Substitutions in a minibinder against a GNAT family acetyltransferase

The target is a GNAT family acetyltransferase from Lactobacillaceae.

Target sequence: MEIKETTDITSPIFDDAFQIRMAVFVQEQHVPEDLERDHHERGAHHFVGYVDGKPVATVRVREHLEEWRIQRVATLKDNRKHGYAGQIIEAIVAQARQQDSIKKVVLDGQITAIEFYEHLGFQAVGSIFTEAGILHRHMQLTIR

Starting binder sequence: METPRERPRREFFAIVRRNLKKGKYKGNSYFEPKKLSEEEFEAAAEEAFKEFEKQGGDFRKLQ

Structure prediction before any mutation:
């Protein structure tokens, strides 16, 4: 799988990321589009995984202070169970290790996904909490 | 109080259980979701409810 990244929302890479998010979150999971598209697109790093030239999975990363926050992890329905999201997250972590200023990679994981992130080296921290009525934990991976 | 707390807890549990069964906001399907036993769910929901109360949460605003 080839991984491409952009911070430019006019890039075809962003178009691919957004189409995956529309298919998975809006169309499949019925997230309202105005909640899925927020005001953080321009300030984020958009990652897309390609197989045979076709976009199959995406992750959004927002940088704040010394942290990279993983968001919007999605794999197209027909491309699931191939570890593509995990490969993108591993690439993000490797890239964060190259950034002298970054100390942690963080995310909020649904409790049904905690083991997935633990296998990628993340640790759950704090109490279980709800977001949009779904149970989560804060998760982090220490870089430096 | 017991009565004021009993209704919000019951409603909170109902919402999170419904969302878990529906798979609402699965975030994706990039992994095989862990299936929780009833005991695991109840423990997780109780912990989340305590945190929800600490934050002054209102179950009527949960989706």
């Amino acid at each position: 799988m080839e991984i491409k990244e952009t911070t430019d929302i006019t890039s075809p890479i962003f178009d691919d990321a957004f189409q995956i998010r529309m298919a998975v979150f809006v169309q499949e999971q019925h997230v309202p589009e105005d909640l899925e598209r927020d005001h953080h697109e321009r300030g984020a790093h958009h990652f897309v995984g390609y197989v045979d030239g076709k976009p199959v999975a995406t992750v959004r990363v927002r940088e704040h202070l010394e942290e990279w926050r993983i968001q919007r992890v999605a794999t197209l329905k027909d491309n699931r169970k191939h570890g593509y999201a995990g490969q993108i997250i591993e690439a993000i972590v490797a890239q964060a290790r190259q950034q002298d200023s970054i100390k942690k990679v963080v995310l909020d994981g649904q409790i049904t996904a905690i083991e997935f992130y633990e296998h990628l080296g993340f640790q759950a921290v704090g109490s279980i909490f709800t977001e949009a009525g779904i149970l989560h934990r804060h998760m982090q991976l220490t870089i430096r | 109080m017991e009565t004021p707390r009993e209704r919000p807890r019951r409603e909170f549990f109902a919402i999170v259980r419904r969302n878990l069964k529906k798979g609402k906001y699965k975030g994706n399907s990039y992994f095989e979701p862990k299936k929780l036993s009833e005991e695991e769910f109840e423990a997780a929901a109780e912990e989340a409810f305590k945190e929800f109360e600490k934050q002054g949460g209102d179950f009527r605003k949960l989706q």

Every structure and effect reported here is a computed prediction, not a measurement.

Problem. Briefly, what does the binder substitution Y30D do to predicted binding?

Solution. It improves it. The loop tyrosine lay against target V73, A85, F116 and Y117, hydrogen bonding to Y117. Aspartate instead hydrogen bonds to the backbone of target G83, Y84 and A85, where a helix begins. Such sites expose backbone NH groups, which probably suit a carboxylate. This candidate becomes the working design, the basis for the next comparison.

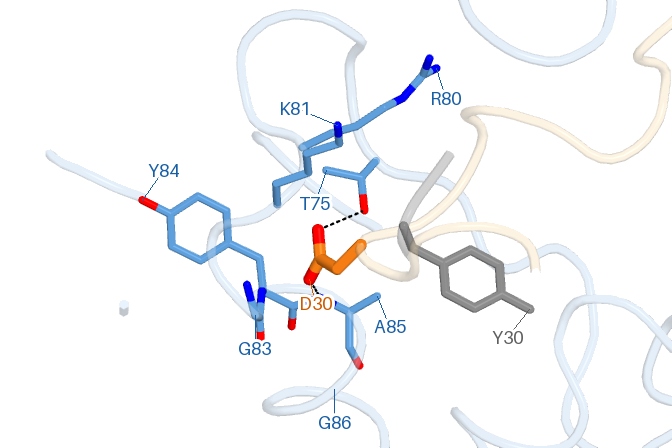
Y30D near target G83, Y84, A85 and G86, with the old side chain gray, the new one orange and target residues blue. The close-ups each come from a single predicted structure, whose polar contacts are dashed; some don't hold up in repeat predictions, and the text doesn't count them.

Problem. Is N19F/F41E bad news for predicted binding?

Solution. Yes, very bad: the candidate cannot be placed reliably on the target. N19, in the binder's first helix, hydrogen bonded to the backbone of target G133, which a phenylalanine side chain cannot do. F41, in the second helix, rested on target L135, an unlikely partner for glutamate. Either substitution could be responsible, and neither is kept.

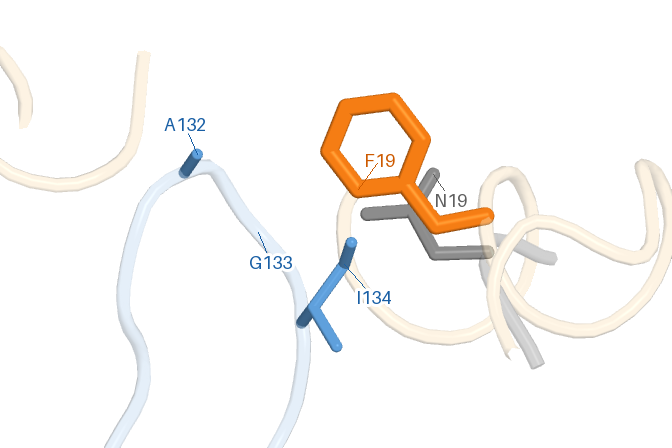
N19F near target A132, G133 and I134.

Problem. Is the A45L candidate expected to bind more tightly or more loosely than the working design?

Solution. More loosely. In the second helix, leucine packs against target L135, which alanine only grazed, while binder Y25 loses contact with target T112. The extra bulk may shift the binder, though the contacts give no clear explanation. Alanine stays.

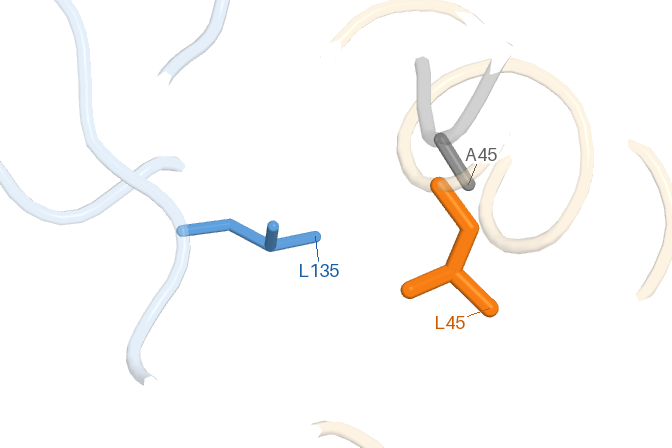
A45L beside target L135.

Problem. How does V16H fare against the target in the prediction?

Solution. It fares better. Valine, in the first helix, rested on target L135 alone. Histidine keeps that contact, reaches target T130, G133 and I134, and hydrogen bonds to T130. A ring with polar nitrogens seems well matched to this partly polar patch. V16H joins the working design.

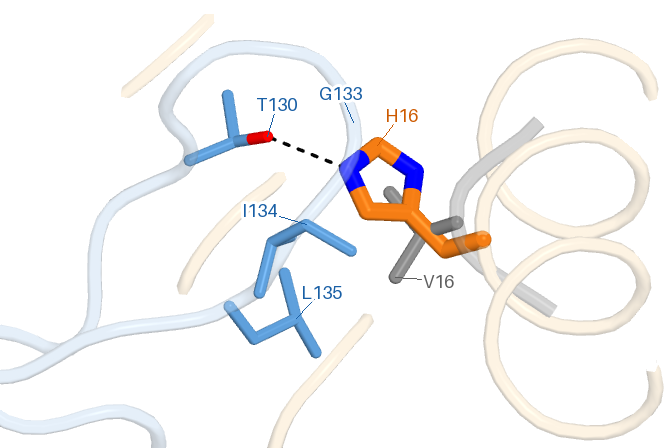
V16H among target T130, G133, I134 and L135.

Problem. Does A48G reduce predicted binding?

Solution. Yes, it reduces it. The alanine methyl group, in the second helix, sat against target I128 and F129, whereas glycine only brushes I128 and L135. Lost packing and glycine's weak preference for helices may both contribute, and contacts gained elsewhere do not compensate. Alanine stays.

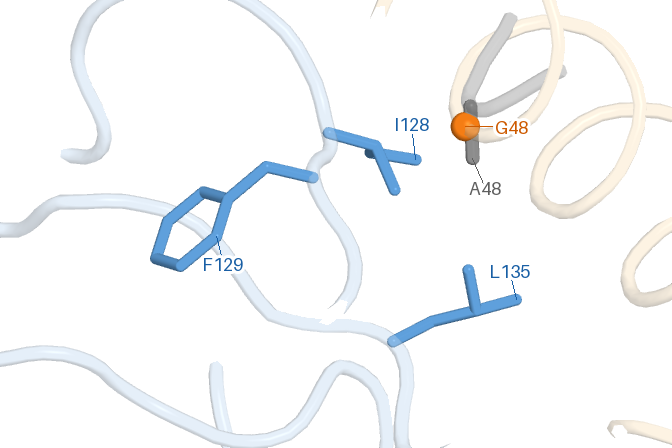
A48G near target I128, F129 and L135.

Problem. What is the predicted effect of F31Y/L62T on binding?

Solution. It impairs it. At loop position 31, tyrosine retains phenylalanine's contacts with target A113 and F116 but loses T112. Near the binder's C-terminus, leucine packed against target T130, while the smaller threonine finds no lasting partner. The two effects cannot be separated here, and both substitutions are dropped.

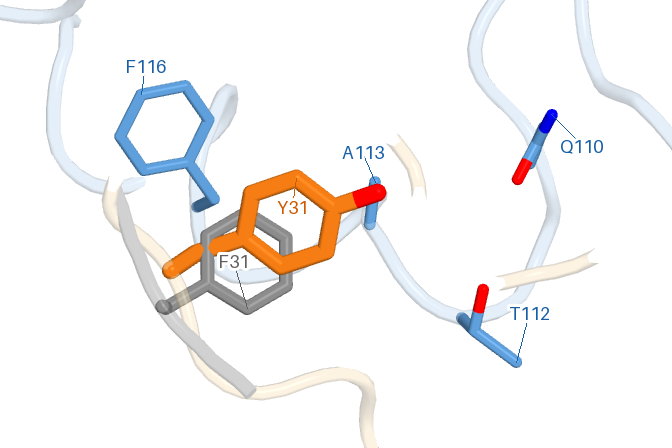
F31Y near target T112, A113 and F116.

Problem. Would H16L be bad news for modelled binding?

Solution. Yes, it would. Leucine touches target G133 and L135 but gives up I134 and T130, including the hydrogen bond. Binder F52 also leaves T130. Hydrophobic bulk alone apparently cannot replace histidine, which stays.

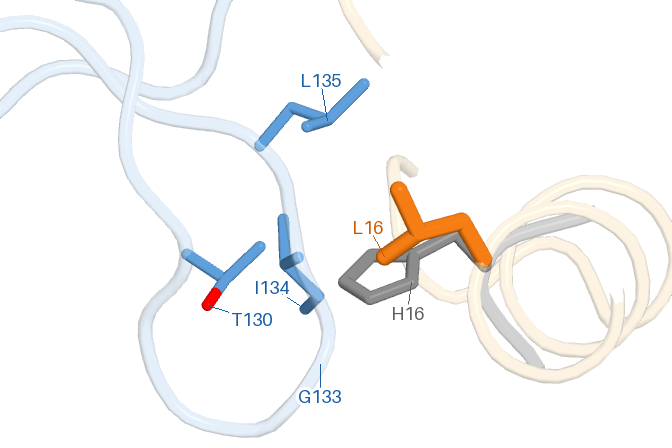
H16L among target T130, G133, I134 and L135.

Problem. Does F31T make predicted binding tighter or looser?

Solution. Neither; it is about the same. The ring lay against target T112, A113 and F116, while threonine just skims F116. That packing seems dispensable, unless a new contact between binder L62 and target G133 offsets its loss. The working design keeps F31.

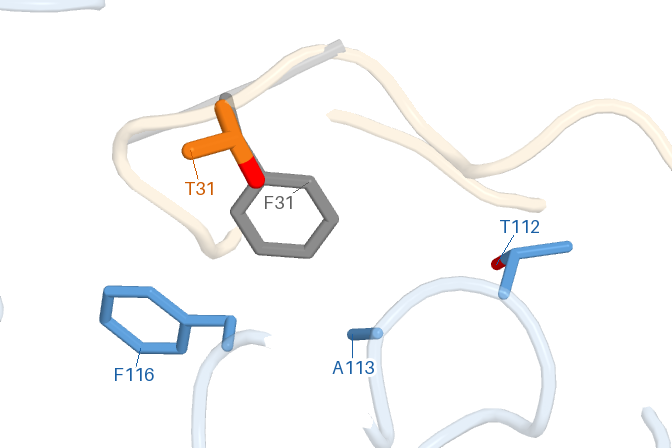
F31T near target T112, A113 and F116.

Problem. How is K26T/S29V predicted to fare beside the working design?

Solution. About equally. Both loop residues had only glancing contacts, K26 with target E28, Q29 and Q110, and S29 with target R80. Now the T26 backbone hydrogen bonds to target Q29 and V29 packs against target V73, but binder L36 loses target T112. These changes may cancel out, and the pair is not kept.

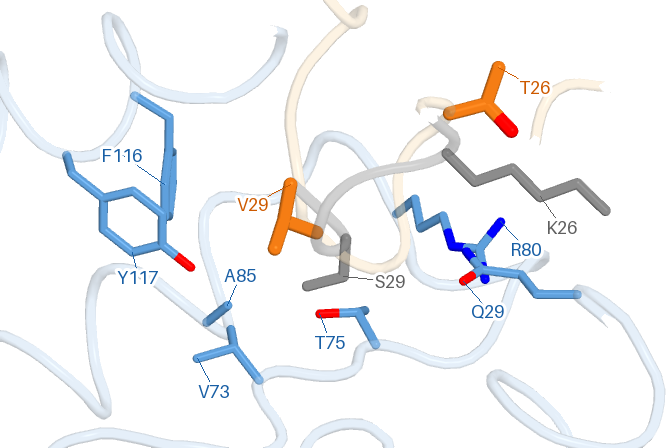
K26T/S29V near target Q29, V73, T75 and R80.

Problem. Does L62N weaken computed binding?

Solution. Yes, it weakens it. Leucine's packing against target T130 disappears, and asparagine makes no consistent contact. Threonine lost the same contact in the earlier pair, suggesting that this position needs a sizeable nonpolar side chain. Leucine stays.

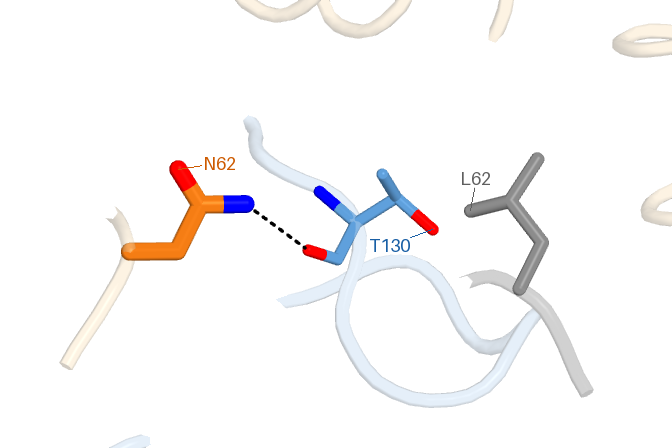
L62N near target T130, with the old binder laid onto the new pose.

Problem. In brief, what does H16T do to predicted binding?

Solution. It impairs it. Threonine touches only target L135, much as valine did. Although polar, it is probably too short to reproduce the hydrogen bond to target T130. Histidine, which combines reach with polarity, stays.

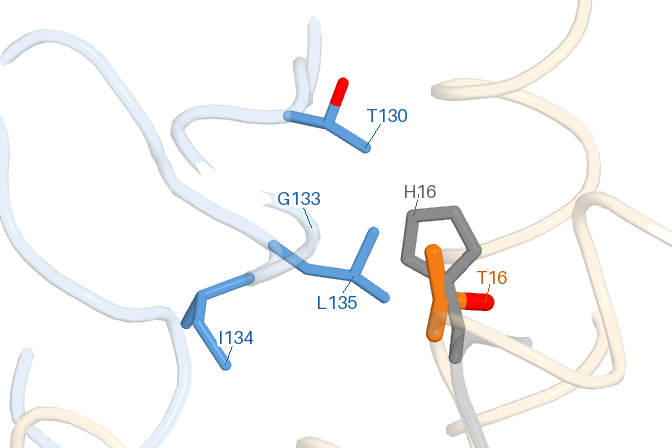
H16T among target T130, G133, I134 and L135.

Problem. Is K26R/S29Y bad news for expected binding?

Solution. No, it is good news. Where serine only grazed target R80, tyrosine packs against it, hydrogen bonds to target Q29 and forms a backbone hydrogen bond with target K81. R26 bonds to target Q29 through its backbone, as T26 did. Nearby, binder K24 gains target A132 and I134, while binder Y25 lets go of target T112 and L135. The loop appears to settle differently, though neither substitution can be credited alone. Both enter the working design.

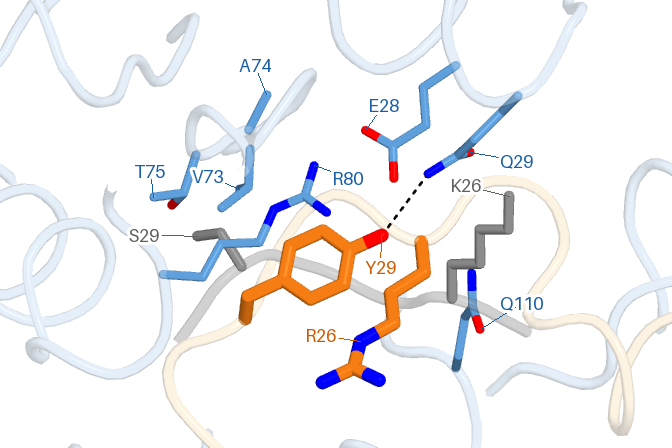
K26R/S29Y near target E28, Q29, R80 and Q110.

Problem. Should Y29V/A44P bind more tightly or more loosely, according to the prediction?

Solution. Far more loosely. Valine still touches target R80 but loses the hydrogen bonds to target Q29 and K81. Proline packs against target I128, which alanine only brushed, but it sits in the second helix and may distort it. Valine was tolerated in an earlier pair, which casts suspicion on proline without isolating it. Neither is kept.

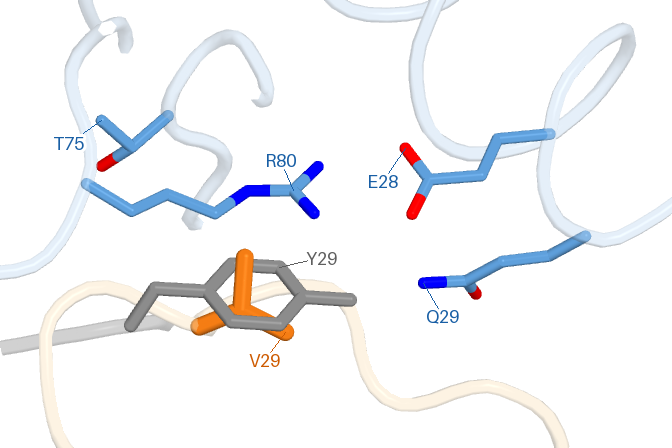
Y29V near target Q29, T75 and R80.

Problem. How does I15T fare in the prediction?

Solution. It fares worse. Isoleucine, in the first helix, had only a faint contact with target G133, and threonine has no stable one. Binder D30 also loses its hydrogen bond to target G83. The local contacts explain little, so isoleucine may instead support the binder's fold. It stays.

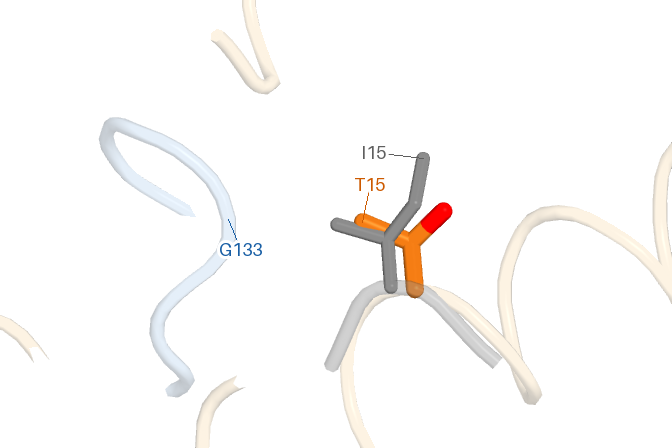
I15T near target G133.

Problem. Does Y29G lower predicted binding?

Solution. Yes, it lowers it. Glycine loses the hydrogen bonds to target Q29 and K81 and scarcely reaches R80. Binder Y25 also comes away from target V31, A132 and I134. Tyrosine probably both grips the target and steadies the loop, so it stays.

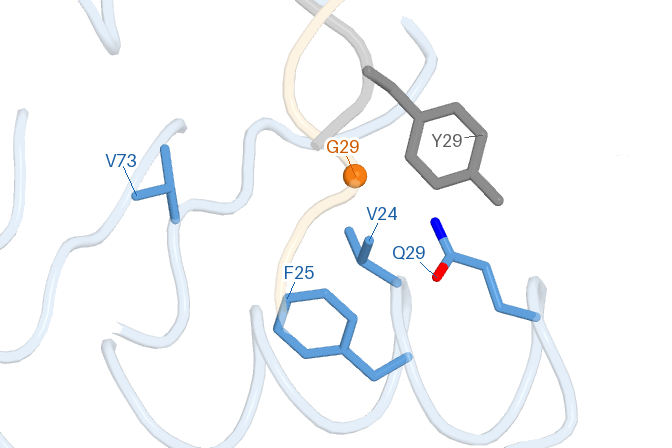
Y29G near target V24, F25, Q29 and V73, with the old binder laid onto the new pose.

Problem. What does G23L/D30T mean for modelled binding?

Solution. It impairs it severely. Threonine still touches target A85 and F116 but loses all of aspartate's hydrogen bonds to the target backbone from G83 to G86. In the same loop, glycine grazed target Q29, while leucine finds no regular partner and may restrict the backbone. Losing the carboxylate is a plausible cause, but G23L could contribute. Both are dropped.

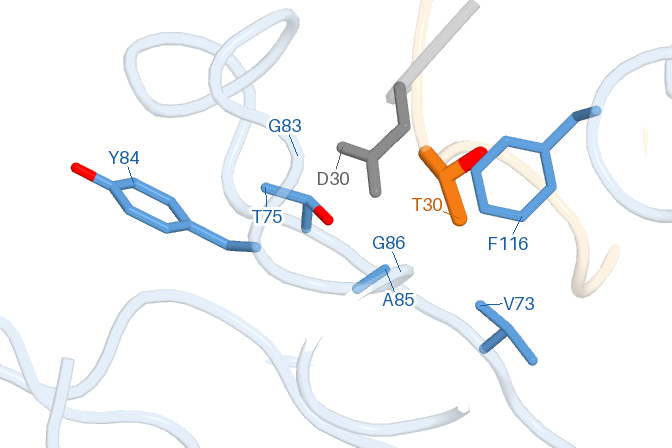
D30T near target G83, Y84, A85, G86 and F116.

Problem. Is P33E bad news for predicted binding?

Solution. Yes, it is. Glutamate packs against target T112, which proline hardly reached, but binder K24, Y29 and D30 lose hydrogen bonds to target A132, Q29 and G83, respectively. Proline's rigidity may hold this loop in shape, and it stays.

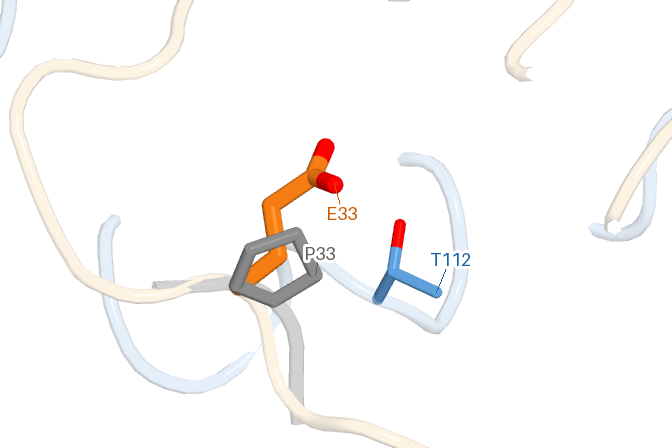
P33E beside target T112.

The best design overall carries V16H/K26R/S29Y/Y30D. It has a confidently modelled interface and is predicted to bind far better than the starting binder.

Final binder sequence: METPRERPRREFFAIHRRNLKKGKYRGNYDFEPKKLSEEEFEAAAEEAFKEFEKQGGDFRKLQ

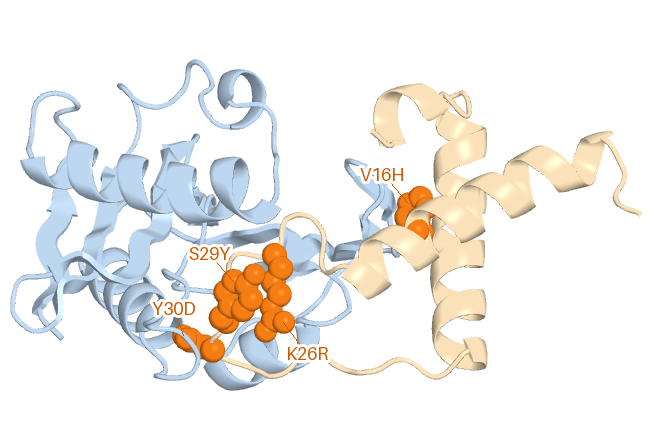
The whole final complex, with the target pale blue, the binder pale orange and side chains that differ from the start as orange spheres.

Against this target, the predictions favor a binder loop rich in hydrogen bonds. Aspartate suits position 30, facing the target backbone from G83 to G86, and tyrosine suits position 29, beside target Q29, R80 and K81. Arginine is favored at 26 only as part of a pair, and its contact is through the backbone. Binder E32 and K34 form salt bridges with target K81 and E115, although neither position was varied.

Along target I128 to L135, the predictions favor histidine at binder position 16 for packing and hydrogen bonding, small alanines at 45 and 48, and nonpolar leucine at 62. Binder I15 and P33 are worth keeping despite their sparse contacts, whereas position 31 tolerates threonine. The predictions disfavor leucine or threonine at 16, glycine at 29 or 48, leucine at 45 and small polar residues at 62. The largest predicted losses come with N19F/F41E, Y29V/A44P and G23L/D30T, each of which removes a side chain that hydrogen bonds to the target while also changing a second position.